# Side-chain changes at the interface of a minibinder and a bacterial PTS sugar transporter subunit IIA

The surface that the binder covered on its target, a bacterial PTS sugar transporter subunit IIA, was formed by two helical segments, part of a strand and the neighbouring loops. It presented a mixture of aliphatic, polar and charged side chains. The binder, a minibinder of 68 residues, met it with its second and third helices.

Target sequence: MYTLARMCPIEDILLHAKVQNVHQLFECAAQHLWHRYGLTSQSVAERLAKREKLGSTGLGQGVAIPHARISGLQVPLALFIRPEHPIAFDAPDGKPVGELFLLLVPEHAHQSHLQLLADAVRLFSTRAFRETLRAATTPGDVRRLLLDSQPS

Starting design: YEGYTDEETVDIIIEGVRKAMPSLSPEDVAEVRQFLIRNIEKILDAGNEKAASRLTIFLMYFEAANLQ

Backbone model:
Amino acid sequence: MYTLARMCPIEDILLHAKVQNVHQLFECAAQHLWHRYGLTSQSVAERLAKREKLGSTGLGQGVAIPHARISGLQVPLALFIRPEHPIAFDAPDGKPVGELFLLLVPEHAHQSHLQLLADAVRLFSTRAFRETLRAATTPGDVRRLLLDSQPS
Amino acid sequence: YEGYTDEETVDIIIEGVRKAMPSLSPEDVAEVRQFLIRNIEKILDAGNEKAASRLTIFLMYFEAANLQ
């Protein structure tokens, strides 16, 4: 069973990403995942961009949950990114996004990956969670928040 | 939803769930979530990523709306 915290180890929490737009964000994510897991950077960035083009994954209130199916991935992965400055993400409330939880799943992950997406949306849509998240200044604090917020 | 295209099926599901949302109990919300997930999977298995994405975006809205 995969939980949001289990998929997002502390090394995959990036709090000062120097990115200015969605393209740079996805390139940053792809480069990080190449160094961490050996996933091909072009494939990751390409899949995230392709999915986002079909419709924005912004939730409003400064949060987005970009997600994609990645060839060659064996287990779900999550990457949390806070850019130095919020970026335009075509969110439904028109606000820029400063907290991004990227969910990457195996290509043929069916209902299990959709359940993980639903779990992430419920958590990041919770006002108390977002307020605590914005106040977290270290990867350890963000990780602890994810651990404390795990559904039963 | 025999006889409907994937796009028509997505339209029907979205409209029906939107109309029901004000009256859903917590148990109903869980059932609708699984209903949405099953239909997204079915559309993905048929190869229609665009229609599946439309319904996936609605699932995201549904989850956010039912917490507030």

Every structure and every outcome described here was computed, and none was measured. Each mutant was made from the running best, initially the starting design, and was compared with it.

## The third helix and the nonpolar face of the second

In the mutant with lysine in place of Glu49, the predicted interaction with the target was greatly weakened. Glu49, on the binder's third helix, had formed a salt bridge with target Lys50, and the mutant could not be placed on the target with confidence. Reversing the charge probably turned an attraction into a repulsion. The starting design remained the running best.

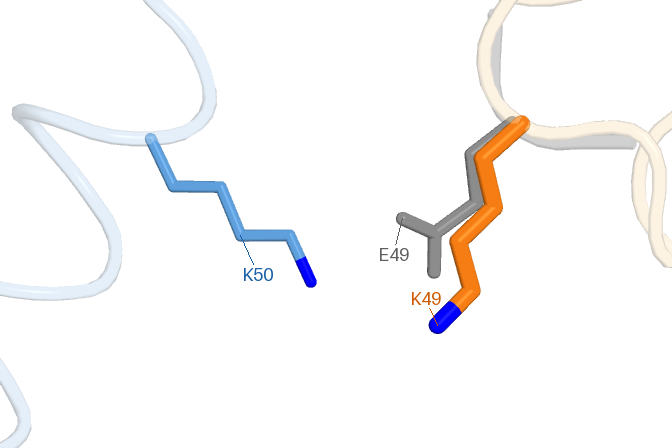
Lysine (orange) in place of binder Glu49 (gray), overlaid on the earlier design's pose beside target Lys50 (blue). Only one of the repeated predictions is pictured each time, with dashes for its possible hydrogen bonds; some don't hold up in repeat predictions, and the text doesn't count them.

With leucine in place of Ile57, serine in place of Met60 and serine in place of Ala64, modelled binding appeared sharply diminished. Of these third-helix residues, Met60 had been the most engaged, lying against target Thr57, Leu59, His67, Leu117 and Val121. Ile57 had only grazed target Arg51, Gly55 and Ser56, as Ala64 had grazed target Val121 and Ser125. No reliable complex emerged, and the mutations were dropped. Loss of the methionine's packing was a plausible cause, although this mutant could not separate the three changes.

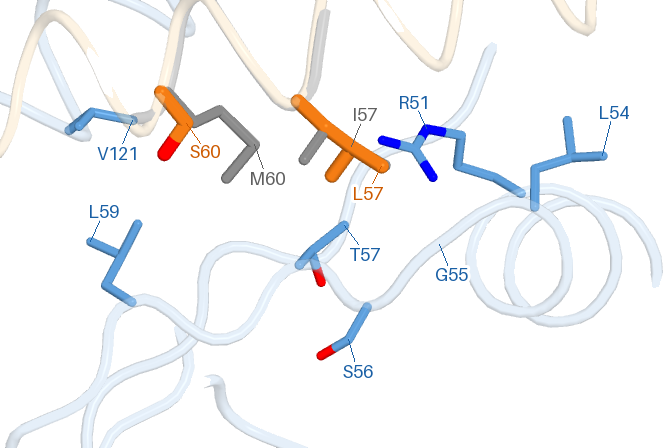
Serine in place of Met60 and leucine in place of Ile57, overlaid on the earlier pose, with target residues including Arg51, Gly55, Thr57, Leu59 and Val121.

Glutamine in place of Ile40 was predicted to hurt binding. This isoleucine, on the binder's second helix, had rested against target Leu114, whereas the mutant had no well-defined position on the target. A polar amide was presumably a poor partner for the leucine's hydrocarbon surface. Ile40 was retained.

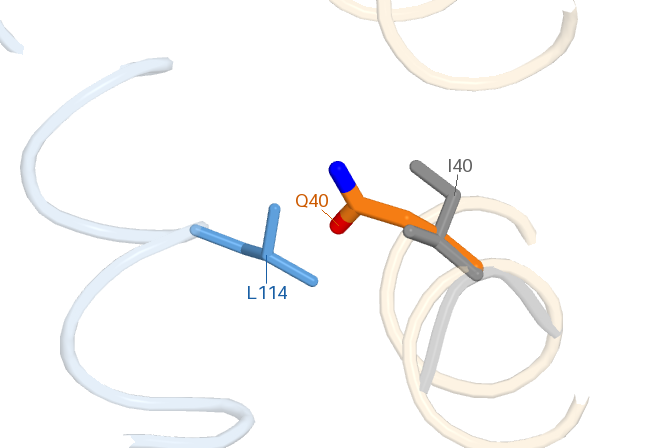
Glutamine in place of Ile40, superimposed on the earlier pose next to target Leu114.

Glutamine in place of Leu44 probably made no difference to predicted binding. One turn further along the second helix, the leucine had made only glancing contact with target Arg69, and the glutamine brushed target Arg69, Ala109 and Leu114 just as lightly. There seemed to be little packing to lose here, in contrast to position 40. The mutation was not carried forward.

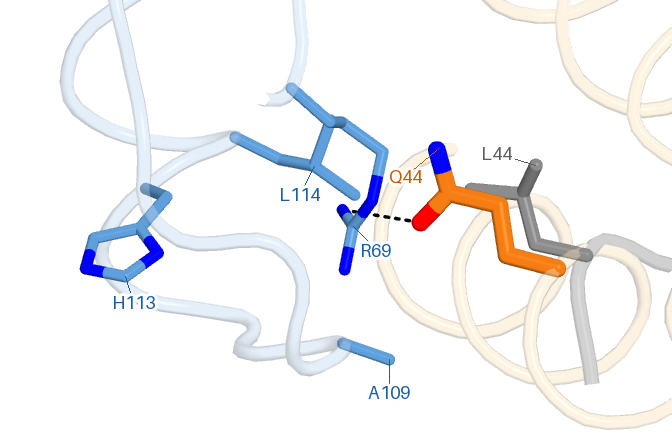
Glutamine in place of Leu44, with target Arg69, Ala109, His113 and Leu114.

The mutant with threonine in place of Met60 was computed to bind more weakly than the running best. Methionine's long, flexible side chain had reached across target Thr57, Leu59, His67, Leu117 and Val121. The mutant's contacts could not be assigned reliably, but a short, branched and partly polar threonine was unlikely to fill the same space. Met60, changed on its own this time, thus appeared to matter, and it was kept.

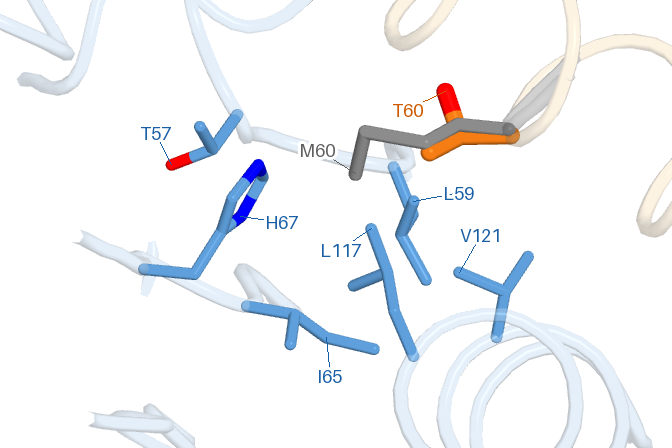
Threonine in place of Met60, among target Thr57, Leu59, Ile65, His67, Leu117 and Val121.

Glutamate in place of Ile57 gave essentially no change in predicted affinity. Where the isoleucine had skimmed target Arg51, Gly55 and Ser56, the glutamate formed a salt bridge with Arg51, lay against Gly55 and hydrogen-bonded to its backbone. These interactions may only have repaid the cost of stripping water from a carboxylate. The starting design remained the running best.

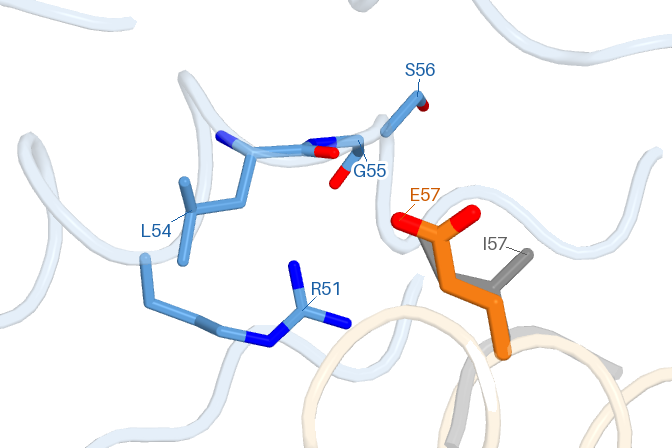
Glutamate in place of Ile57, with target Arg51, Leu54, Gly55 and Ser56.

In the mutant with asparagine in place of Ile37, the modelled interaction was severely weakened. From the second helix, Ile37 had nestled against target Gln111, Leu114 and Gln115, sharing the leucine with binder Ile40. The mutant yielded no dependable arrangement of the two proteins and was set aside. As at position 40, the likely explanation was that a polar side chain could not replace the nonpolar cover over target Leu114.

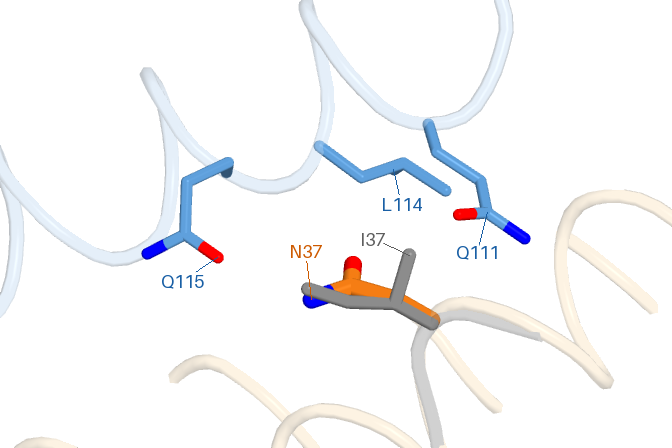
Asparagine in place of Ile37, overlaid on the earlier pose with target Gln111, Leu114 and Gln115.

With tyrosine in place of Glu49, predicted binding appeared greatly diminished. Tyrosine could not reproduce the salt bridge with target Lys50, and the bound position again became uncertain. Because a neutral aromatic residue and a positive one had both fared badly, the simplest inference was that the negative charge itself was needed, though the ring's bulk may have contributed. Glu49 stayed.

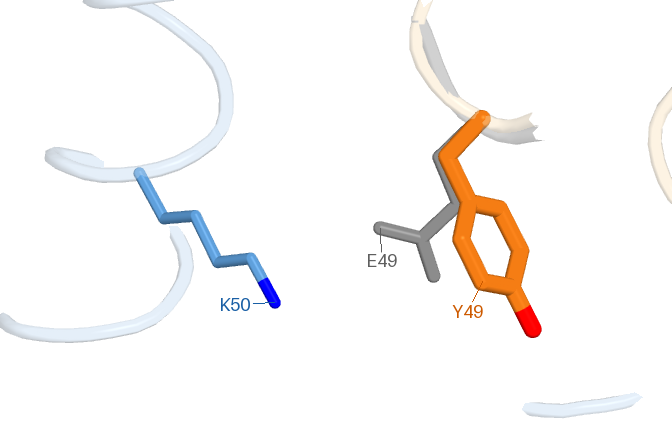
Tyrosine in place of Glu49, superimposed on the earlier pose beside target Lys50.

## Around target Arg51, Arg69 and the Ala109 loop

Aspartate in place of Ser53 was predicted to help binding. The serine, on the third helix, had hydrogen-bonded to target Arg51 and leaned on target Leu54. The aspartate kept the leucine contact and traded the hydrogen bond for a salt bridge with target Arg69. Nearby, binder Glu49 gained packing against target Arg69, and binder Ile57 against target Leu54. A short acidic side chain seemed well matched to a site flanked by arginines, and this mutant became the running best.

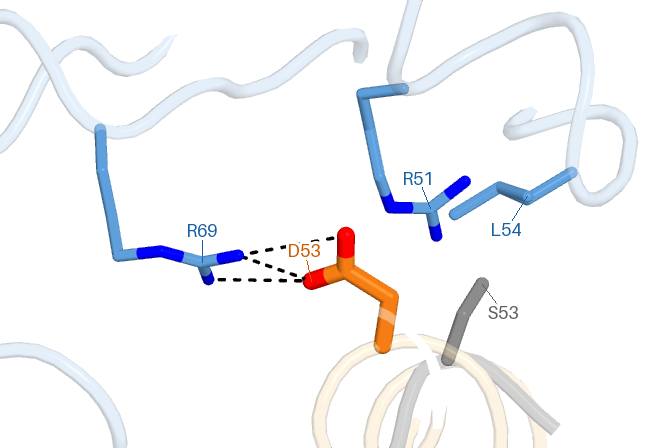
Aspartate in place of Ser53, with target Arg51, Leu54 and Arg69.

Serine in place of Asp45 was a probable improvement in modelled binding. This second-helix aspartate had hydrogen-bonded to target His110 in the starting design, but it had no persistent partner in the running best. The serine only brushed target Ala109, so the contacts did not explain the gain, although removing an unpaired charge may have helped. Ser45 was carried forward with Asp53.

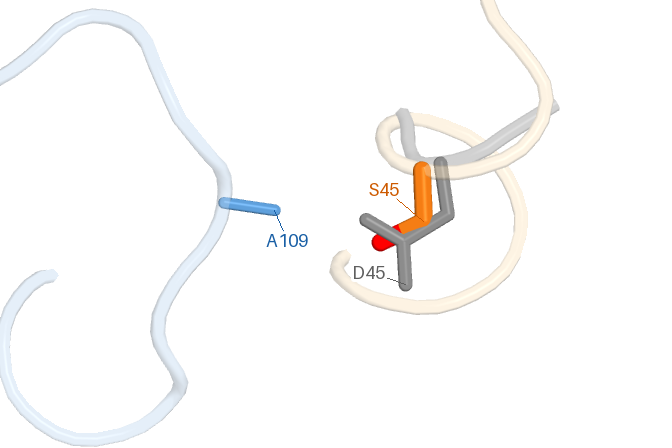
Serine in place of Asp45, near target Ala109.

The mutant with glutamine in place of Glu41 was computed to bind far more weakly than the running best. The glutamate, on the second helix, had lain against target Ala109, His110 and Gln111. The glutamine retained the packing on Gln111 alone and formed a hydrogen bond with the backbone of Ala109. So modest a rearrangement did not account for the size of the loss. The running best kept Glu41.

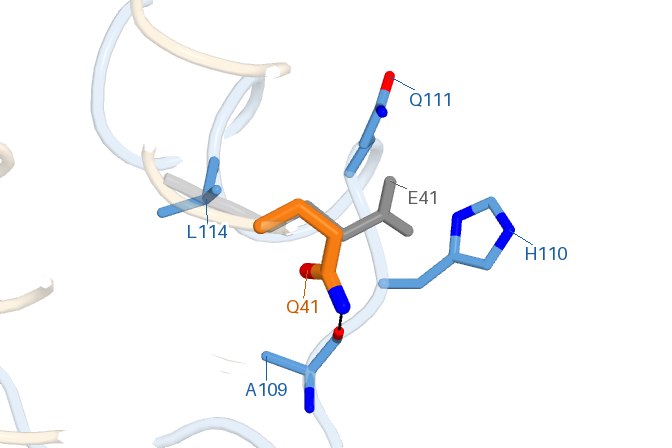
Glutamine in place of Glu41, with target Ala109, His110, Gln111 and Leu114.

Threonine in place of Ser25, glutamine in place of Glu41 and asparagine in place of Ile57 together gave a gain in predicted affinity. Binder position 25, in a loop, had no lasting contact with the target before or after. Gln41 lay against target His110 and Gln111, without the glutamate's packing on Ala109. Ile57 had by now been resting on target Arg51 and Leu54, and Asn57 instead hydrogen-bonded to Arg51 and to the backbone of Leu54. Binder Asp53 also gained packing and a salt bridge with target Arg51.

The richer polar network around that arginine offered a reasonable explanation, but no single mutation could be credited. Since Gln41 alone had been strongly unfavourable, its effect either depended on its companions or was outweighed by them. All three mutations entered the running best.

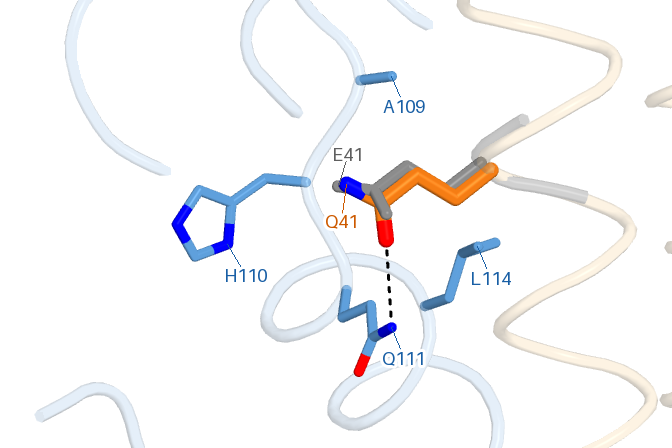
Glutamine in place of Glu41 within the triple mutant, with target Ala109, His110, Gln111 and Leu114.

## The ends of the interface and its basic residues

In the mutant with alanine in place of Leu67, the predicted interaction was strengthened. At the end of the third helix, the leucine had sat against target Ser125, and the alanine did the same. The contacts therefore gave no clear reason for the gain, though a methyl group may have sufficed beside a small polar residue while leaving less hydrocarbon exposed. Ala67 was carried forward.

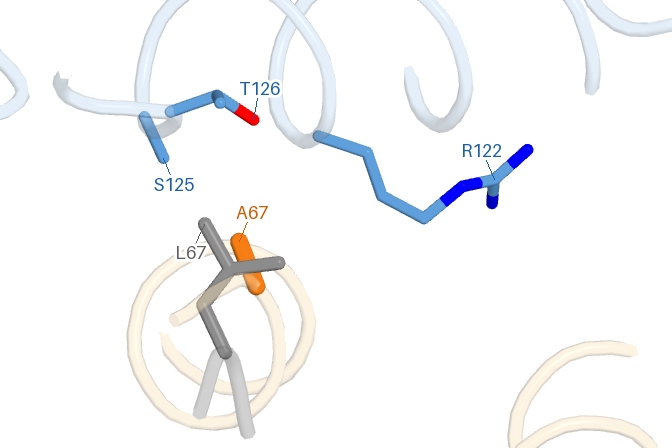
Alanine in place of Leu67, with target Arg122, Ser125 and Thr126.

With glutamate in place of Leu44, modelled binding appeared diminished. In the running best, Leu44 had settled against target Arg69 and Ala109. The glutamate preserved both contacts and added a salt bridge with Arg69. That arginine had already acquired an acidic partner in binder Asp53, so another carboxylate may have crowded like charges or cost more in desolvation than it returned. This reading fitted the tolerance of neutral glutamine, albeit in an earlier background. Leu44 was retained.

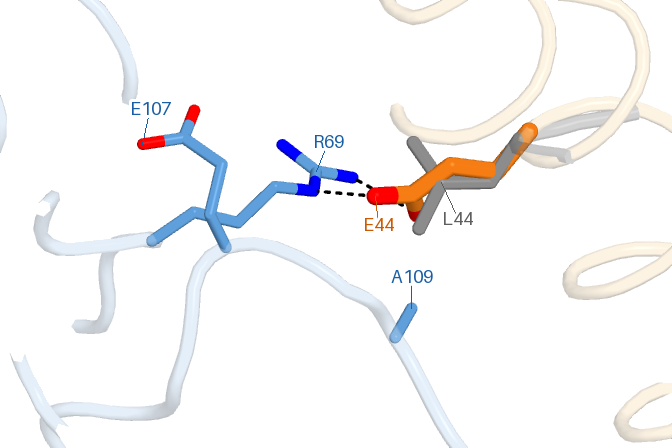
Glutamate in place of Leu44, with target Arg69, Glu107 and Ala109.

Isoleucine in place of the binder's Lys50 was predicted to leave binding about the same. The lysine, on the third helix, had leaned on target Leu54, which the isoleucine scarcely reached. This contact apparently contributed little, and a more hydrophobic side chain did not tighten it. The running best was unchanged.

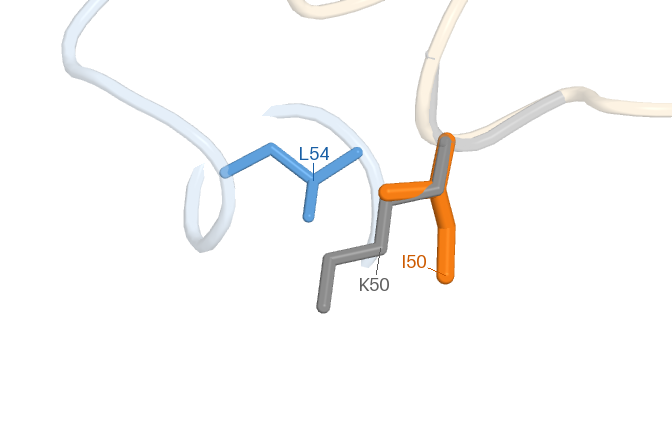
Isoleucine in place of binder Lys50, beside target Leu54.

Arginine in place of Asp53 was, by prediction, a severe impairment of binding. The aspartate had been in close contact with target Arg51 and Leu54 and had formed salt bridges with both Arg51 and Arg69. No trustworthy complex was obtained for the mutant, probably because a long, positive side chain removed both bridges and repelled both arginines. This agreed with the earlier preference for aspartate over serine, and Asp53 stayed.

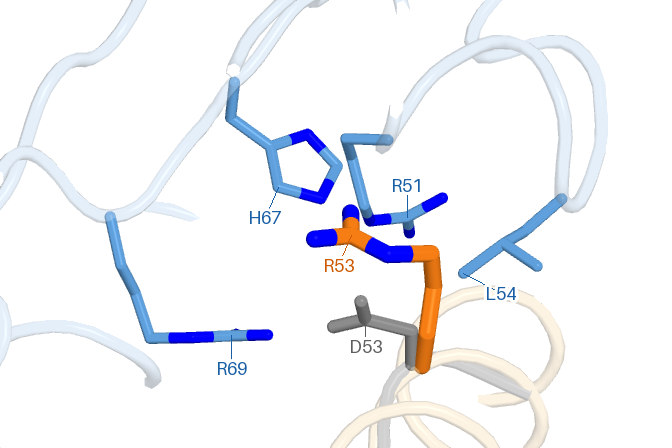
Arginine in place of Asp53, overlaid on the earlier pose with target Arg51, Leu54, His67 and Arg69.

The mutant with tryptophan in place of Arg33 was computed to bind far more weakly than the running best. Arg33, on the second helix, had lain against target Arg122 despite their like charges. Tryptophan removed that apparent conflict, yet the mutant could not be positioned reliably. The rigid indole may not have fitted where a flexible arginine did, close to the salt bridge between binder Glu63 and target Arg122. The mutation was not kept.

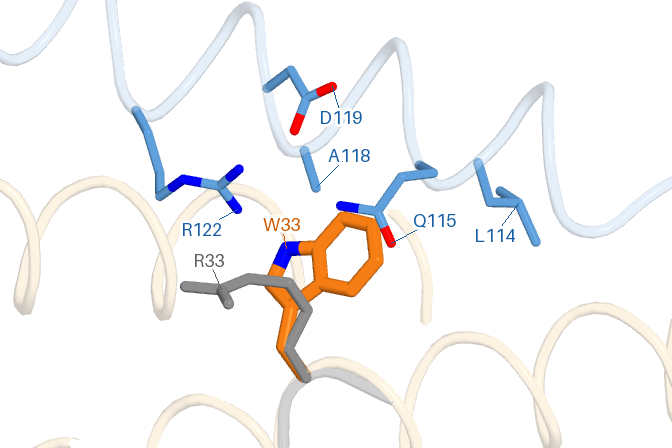
Tryptophan in place of Arg33, superimposed on the earlier pose with target Leu114, Gln115, Ala118, Asp119 and Arg122.

## The interface as a whole

The best design overall carried Thr25, Gln41, Ser45, Asp53, Asn57 and Ala67. It was predicted to bind far better than the starting design, and its interface was modelled with confidence.

Final design: YEGYTDEETVDIIIEGVRKAMPSLTPEDVAEVRQFLIRNIQKILSAGNEKAADRLTNFLMYFEAANAQ

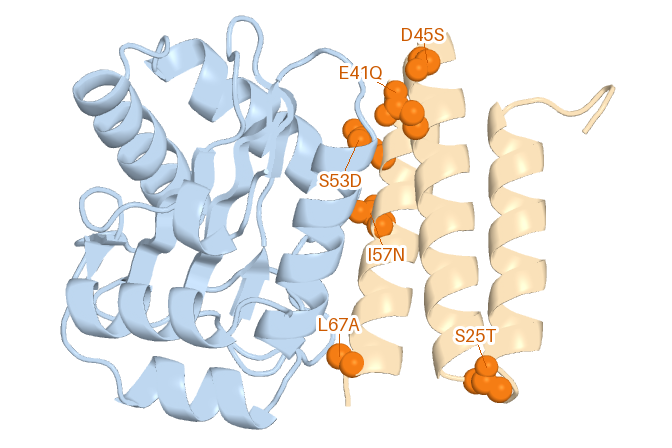
The final complex, with the target in pale blue, the binder in pale orange and the side chains that differ from the starting design as orange spheres.

The predictions favoured a binder that combined nonpolar packing with precisely placed acids. Binder Ile37 and Ile40 covered target Leu114, while Met60 reached target Thr57, His67 and Val121, and the more polar replacements tried at these positions all lowered predicted affinity. The acids belonged at binder positions 49 and 53. In the final model, Glu49 formed salt bridges with target Arg47 and Arg69, having begun beside target Lys50, and Asp53 bridged target Arg51 and Arg69.

Around these anchors, the predictions favoured small residues at binder positions 45 and 67. Asn57 and Gln41 offered hydrogen bonds to the target backbone, but were supported only as part of a combination with Thr25. Binder Gln34 and Glu63 paired with target Gln115 and Arg122, respectively, although neither was tested by mutation.

The changes to avoid, according to the models, were loss or reversal of the charge at binder positions 49 and 53, polar residues at 37, 40 and 60, tryptophan at 33, and glutamine at 41 on its own. Nor did they reward every added salt bridge, since glutamate was neutral at position 57 and unfavourable at 44. They favoured acids at 49 and 53, facing the target's arginines, with the isoleucine and methionine contacts left intact.